Researcher: The target is Gar1, an H/ACA RNA-protein complex protein from a Candidatus Bathyarchaeota archaeon, and the binder is an 86-residue minibinder.

Target sequence: MRRLGKILHASKSRSLIVKLEKPTPPKPGSKVFDEKLKEVGIVTDVFGPVSSPYVSIKPLITKLENYVGKTVYVLKD

Starting binder: QPEALREYAEVAPEGIIEIILDGTGAIKAIAVVEDGRLFFSERPLSEPASDEAAARNSAPVTEADVERFRTLSAAELLAELRRLVQ

Modelled complex:
Amino acid sequence: MRRLGKILHASKSRSLIVKLEKPTPPKPGSKVFDEKLKEVGIVTDVFGPVSSPYVSIKPLITKLENYVGKTVYVLKD
Amino acid sequence: QPEALREYAEVAPEGIIEIILDGTGAIKAIAVVEDGRLFFSERPLSEPASDEAAARNSAPVTEADVERFRTLSAAELLAELRRLVQ
Repeated sequence: MRRLGKILHASKSRSLIVKLEKPTPPKPGSKVFDEKLKEVGIVTDVFGPVSSPYVSIKPLITKLENYVGKTVYVLKD
Repeated sequence: QPEALREYAEVAPEGIIEIILDGTGAIKAIAVVEDGRLFFSERPLSEPASDEAAARNSAPVTEADVERFRTLSAAELLAELRRLVQ
């Protein structure tokens, strides 16, 4: 598992937005997990600055607001 | 889920902008405003992005620009973001 960063925002369209802590983004379609290794969703978009990208996540969970501020992870390449 | 997201725009306080137009072209666009710059990308609304998504583009923006973005429809906002990064 590698750390992506914290969930910054839950959009009204039901996306979760993460500001990446490192410049290497996950590939779109990557599964996203929380600290307890529960599957949270799937990466859909990578956007923002090249040096500190953002990703959007299509959630597989409910109650998205409870996840804002939580750290998320993807499998290592 | 919410009734069909045929035309949707959100400009969040964090500077995150999300646009969905399901009418013509079926587009999803997403942007962030950070440190006086807009970083913008768009893709077809279909399945999660492939590596063929449009390259990320950026342009300078002001806080007045962002406040103006909040007043635009989804289609108007998409057109404006496209214009800014050209």

What does the site look like?

Modeller: It spans strands and loops of the target, with a polar stretch from His9 to Ser15, a hydrophobic patch around Ile17, Phe47 and Tyr54, and the acidic Asp45. The binder meets it mainly with four strands. All structures and outcomes here are computed rather than measured, so they are plausible but unverified.

Researcher: Should R43Y be avoided?

Modeller: Yes, predicted binding drops. Binder Arg43, on the fourth strand, forms a salt bridge with target Asp45. Tyrosine still rests against that aspartate but offers no positive charge, which probably explains the loss.

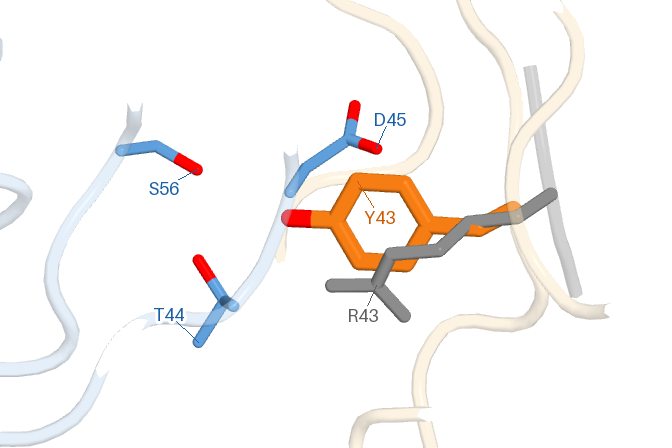
R43Y, with the old side chain in gray, the new one in orange, and target Thr44, Asp45 and Ser56 in blue. These views use one predicted model apiece and draw its polar contacts as dashes; the description keeps to bonds found in a majority of the models.

Researcher: Predict the outcome of E34P on complex formation.

Modeller: Complex formation is predicted to be strongly disfavoured. Binder Glu34, on the third strand, makes a salt bridge with target Lys19 and a hydrogen bond to Tyr54. Proline keeps neither, and the binder shifts. Lacking a backbone NH, it may also disrupt the strand.

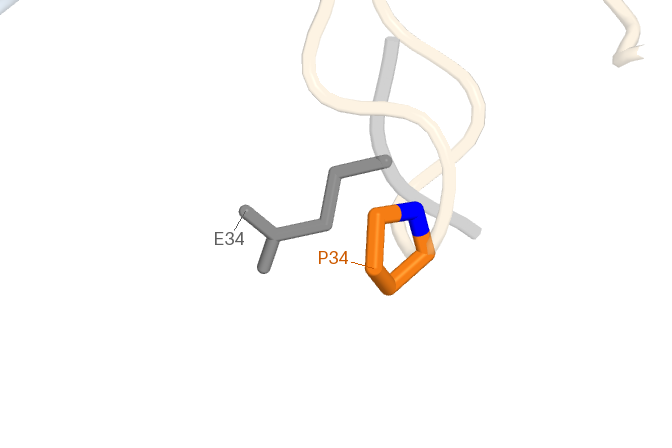
E34P, with the old binder laid onto the new pose.

Researcher: Is binding diminished in the Q1R+R56P variant?

Modeller: No, it is predicted to be undiminished. Neither binder loop position has a steady target contact beforehand. Afterwards Arg1 still has none, and Pro56 only grazes target Gly48.

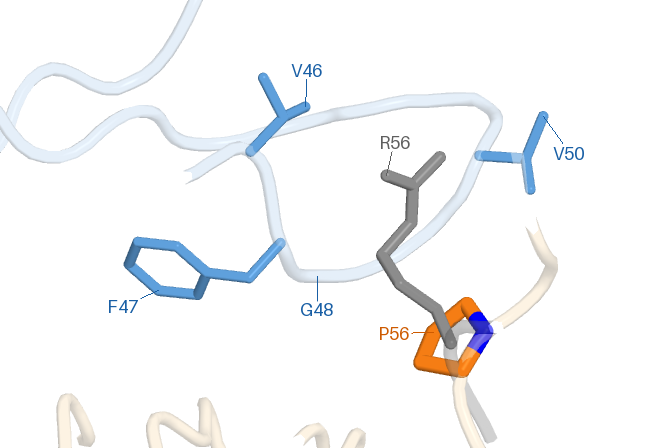
R56P near target Val46, Phe47, Gly48 and Val50.

Researcher: In which direction does A31I shift affinity?

Modeller: Downward; predicted affinity falls sharply. Binder Ala31, on the third strand, just brushes target Phe47. With isoleucine the binder cannot be placed reliably, so its contacts are uncertain. The larger, branched side chain may simply not fit.

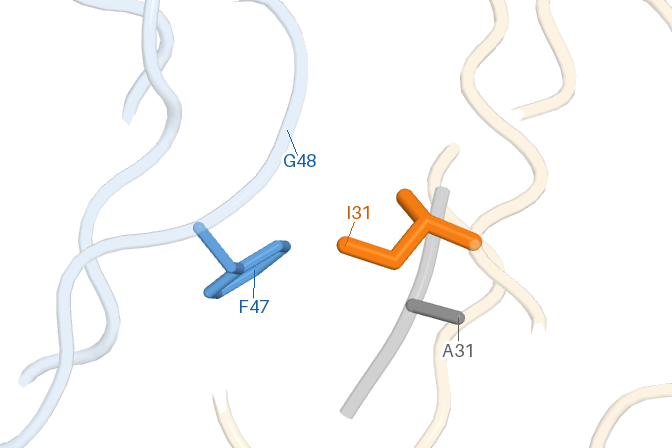
A31I near target Phe47 and Gly48.

Researcher: Does A49W give better affinity than the running best, still the starting design?

Modeller: No, predicted affinity is poorer. Binder Ala49, in a loop, sits against target Pro28. Tryptophan instead meets target Val46, Phe47, Gly48, Val50 and Pro53, but the binder moves and its Lys28 loses a salt bridge to target Asp45. Accommodating the ring seems to cost more than it returns.

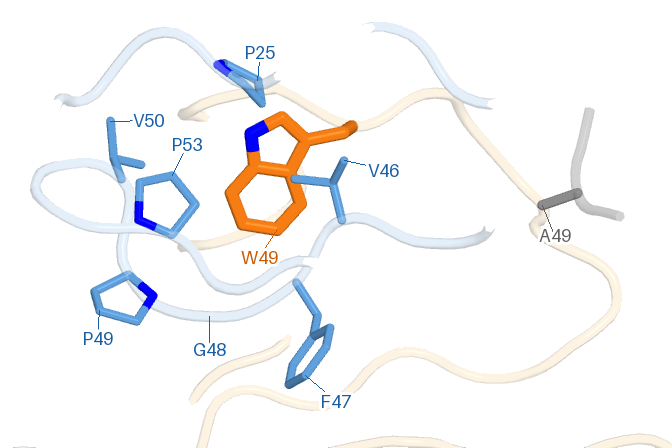
A49W near target Val46, Phe47, Val50 and Pro53, with the old binder laid onto the new pose.

Researcher: Is E14N+I30R harmful or helpful to the complex?

Modeller: Neither; it is predicted to be roughly neutral. Binder Ile30, on the third strand, contacts target Phe47. Arginine keeps that contact and adds a salt bridge to target Asp45 and hydrogen bonds to Ser15 and Ser56. But the binder's loop residue Asn14 only skims target Leu8 and His9, where Glu14 packed, and its first strand loses contacts with target His9 and Ser13. Gains and losses may cancel.

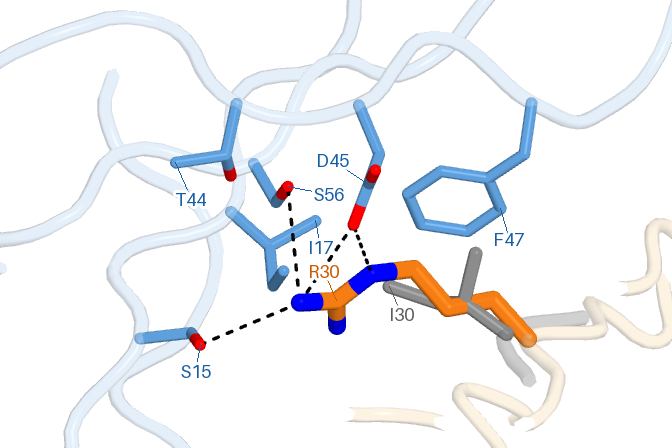
I30R near target Ser15, Asp45, Phe47 and Ser56.

Researcher: Should R56V be avoided?

Modeller: Not necessarily; it's neutral in the predictions. Neither arginine nor valine at this binder loop position holds a steady contact with the target.

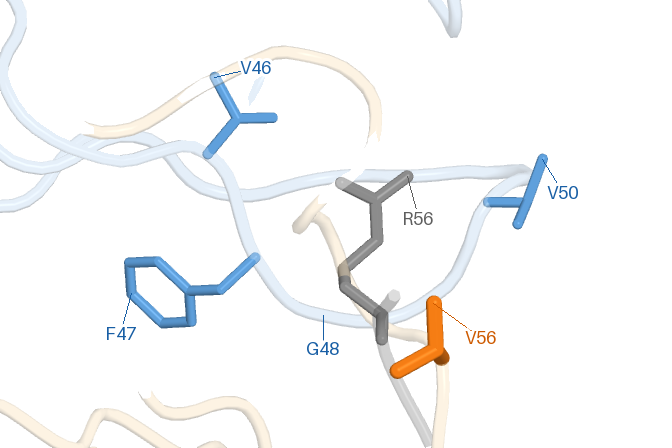
R56V near target Val46, Phe47, Gly48 and Val50.

Researcher: What does F39V do to complex formation?

Modeller: Complex formation is predicted to be disfavoured. Binder Phe39, on the fourth strand, lies against target Gly48 and Pro49, which suit a flat ring. Valine hardly reaches that proline, and the binder settles differently. The contacts it gains elsewhere apparently don't compensate.

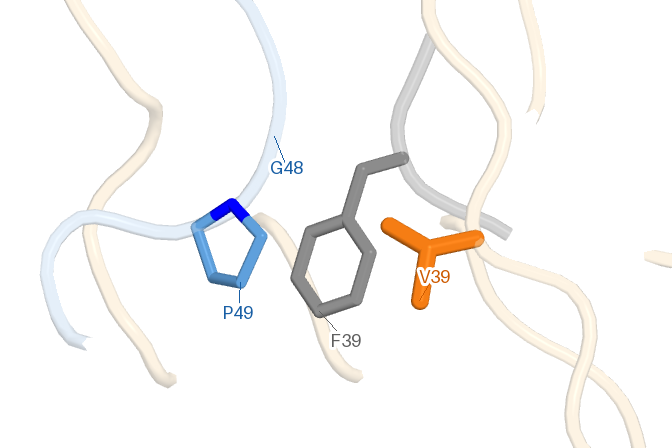
F39V near target Gly48 and Pro49.

Researcher: Is binding diminished in the L5E variant?

Modeller: No, modelled binding is about the same. Binder position 5 lies in a loop and has no lasting target contact as either leucine or glutamate.

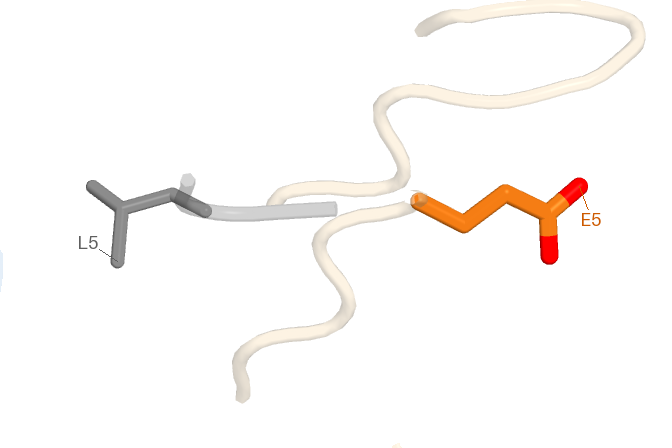
L5E, with the old binder laid onto the new pose.

Researcher: Which way does L5V shift affinity?

Modeller: Neither way; affinity is predicted to be about unchanged. Valine doesn't engage the target either, so this binder position seems to tolerate both charged and hydrophobic residues.

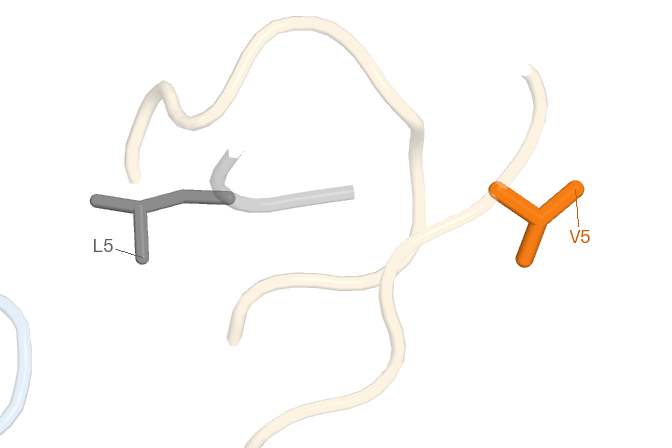
L5V, with the old binder laid onto the new pose.

Researcher: Does Q1W+R56V give better affinity than the running best?

Modeller: No, computed affinity is about equal. Binder Trp1, like the glutamine it replaces, finds no steady partner, and binder Val56 gains only a glancing contact with target Gly48.

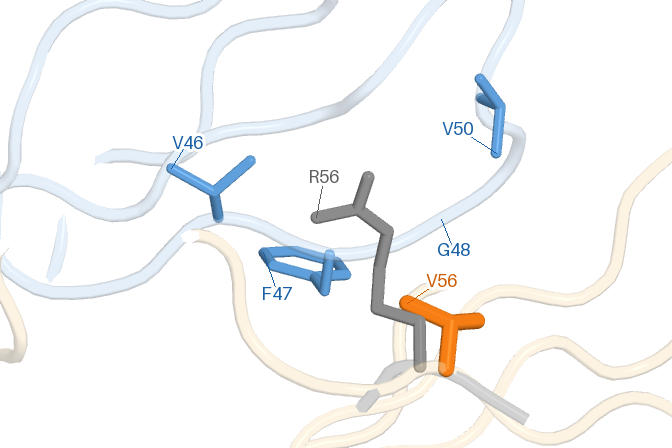
R56V near target Val46, Phe47, Gly48 and Val50.

Researcher: Is E18T harmful or helpful?

Modeller: It is predicted to be very harmful. Binder Glu18, on the second strand, hydrogen-bonds to target Ser11, Ser13 and Ser15. A carboxylate can accept several such bonds, whereas threonine seems too short and scarcely reaches Ser11. The binder also shifts, losing contacts with target Leu8, Tyr54 and Asp45.

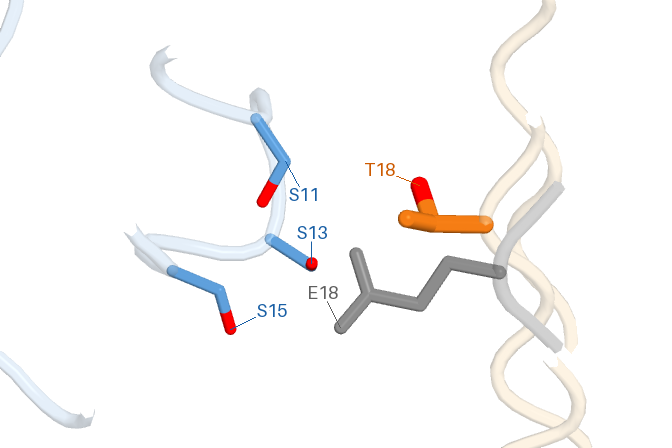
E18T near target Ser11, Ser13 and Ser15.

Researcher: Should I30F be avoided?

Modeller: No, it boosts predicted binding and is carried forward in the running best. Where binder Ile30 meets only target Phe47, phenylalanine also covers Asp45 and Ser56, and binder Val32 gains contact with target Gly48. The broad ring probably fills this part of the interface better.

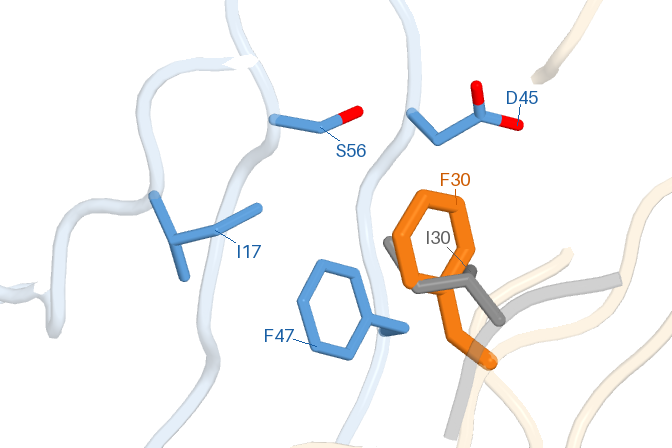
I30F near target Ile17, Asp45, Phe47 and Ser56.

Researcher: Predict the outcome of E10Y+F30M on complex formation.

Modeller: It is predicted to be strongly disfavoured relative to the running best. Binder Glu10, on the first strand, hydrogen-bonds to target His9 and the backbone of Lys12; tyrosine touches both without those bonds. Binder Met30 keeps only target Phe47 from the ring's contacts, and the pose changes. Either mutation, or both, could be responsible.

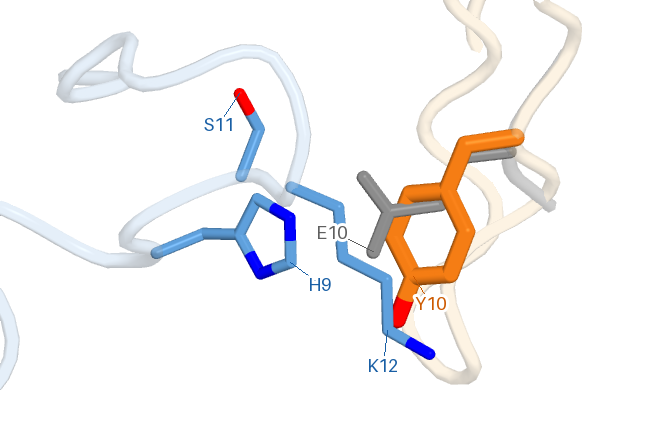
E10Y near target His9, Ser11 and Lys12.

Researcher: Is binding diminished in the A12I variant?

Modeller: Yes, predicted binding is diminished. Alanine and isoleucine at this first-strand position both lie against target His9. Although binder Glu18 gains a hydrogen bond to target Ser15, binder Tyr8 loses one to the target's Ser13 backbone, and binder Ile16 parts from target Ile17. The extra bulk may unsettle its neighbours.

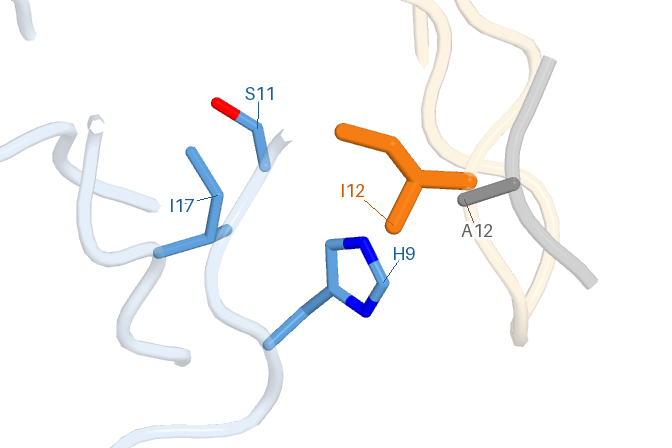
A12I near target His9, Ser11 and Ile17.

Researcher: Predict the direction in which R43D shifts affinity.

Modeller: Downward; affinity is expected to drop. The salt bridge to target Asp45 disappears, and the new aspartate finds no steady partner. Binder Ala49 also loses its contacts with target Pro28 and Asp45. Together with R43Y, this suggests that the positive charge matters.

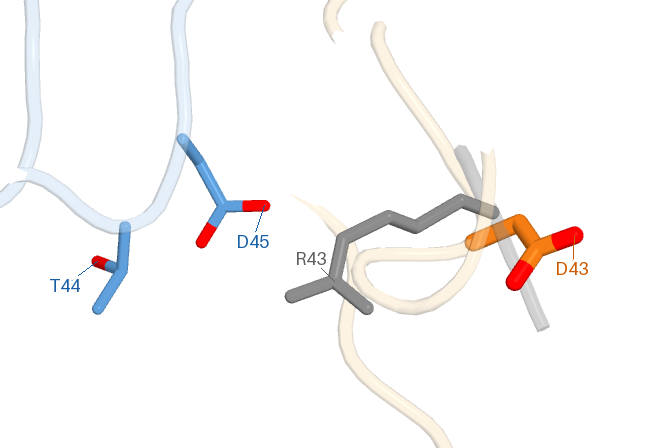
R43D near target Thr44 and Asp45.

Researcher: Does A53S+A55T give better affinity than the running best?

Modeller: Yes, predicted affinity is better, and both loop mutations are kept alongside I30F. Binder Ala55 only grazes target Gly48 and Val50, whereas Thr55 forms backbone-to-backbone hydrogen bonds with both. Binder Ser53 lightly touches target Val46 and Phe47, where alanine had no steady contact. The pair may favour a loop shape that aligns the backbones, but neither can be credited alone.

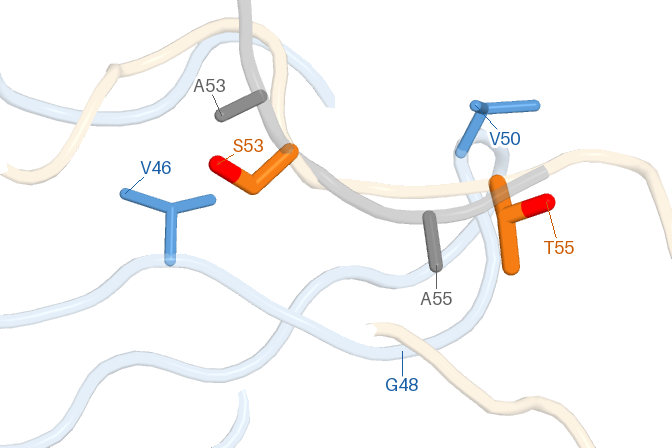
A53S+A55T near target Val46, Gly48 and Val50.

Researcher: Is D22F harmful or helpful to the complex?

Modeller: Helpful, according to the predictions, so it joins the running best. Neither aspartate nor phenylalanine at this binder loop position steadily touches the target, so the contacts don't explain the gain.

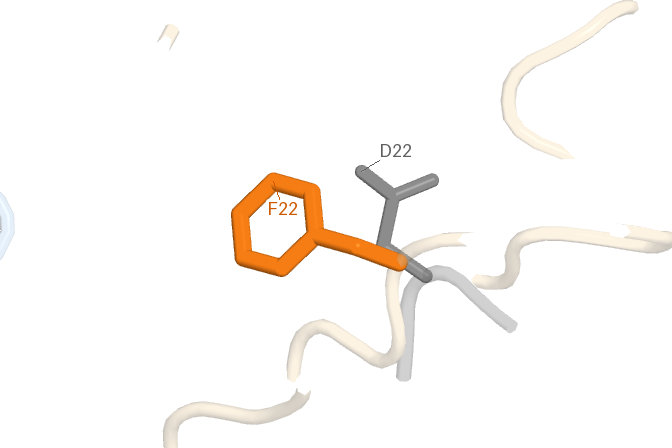
Close-up of D22F in the binder.

Researcher: Which design is best overall?

Modeller: The one carrying D22F+I30F+A53S+A55T. It is predicted to bind far better than the starting design, and its interface is modelled with confidence.

Final binder: QPEALREYAEVAPEGIIEIILFGTGAIKAFAVVEDGRLFFSERPLSEPASDESATRNSAPVTEADVERFRTLSAAELLAELRRLVQ

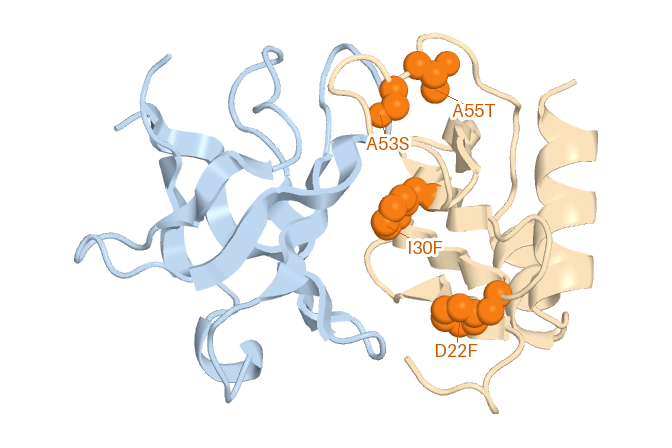
The final complex, with the target in pale blue, the binder in pale orange and the side chains of D22F+I30F+A53S+A55T as orange spheres.

Researcher: What does this target want from a binder?

Modeller: Along the target's polar stretch, the predictions favour hydrogen-bonding side chains: binder Tyr8, Glu10 and especially Glu18. Over target Ile17, Phe47, Gly48, Pro49 and Tyr54, they favour hydrophobic cover from binder Ile16 and Val32, with aromatic rings at 30 and 39. Binder Glu34 adds a hydrogen bond to target Tyr54, while the binder's positive Lys28 and Arg43 pair with target Asp45.

They also favour a binder loop whose Ser53 and Thr55 hydrogen-bond to the target backbone at Val46, Gly48 and Val50, with binder Asp51 forming a salt bridge to target Lys27. Binder Phe22 is preferred for unclear reasons, and positions 1, 5 and 56 tolerate the substitutions tried.

In the binder, the predictions argue against adding bulk at Ala12, Ala31 or Ala49, shortening Glu18 or Phe39, putting proline at 34, or removing the positive charge at 43.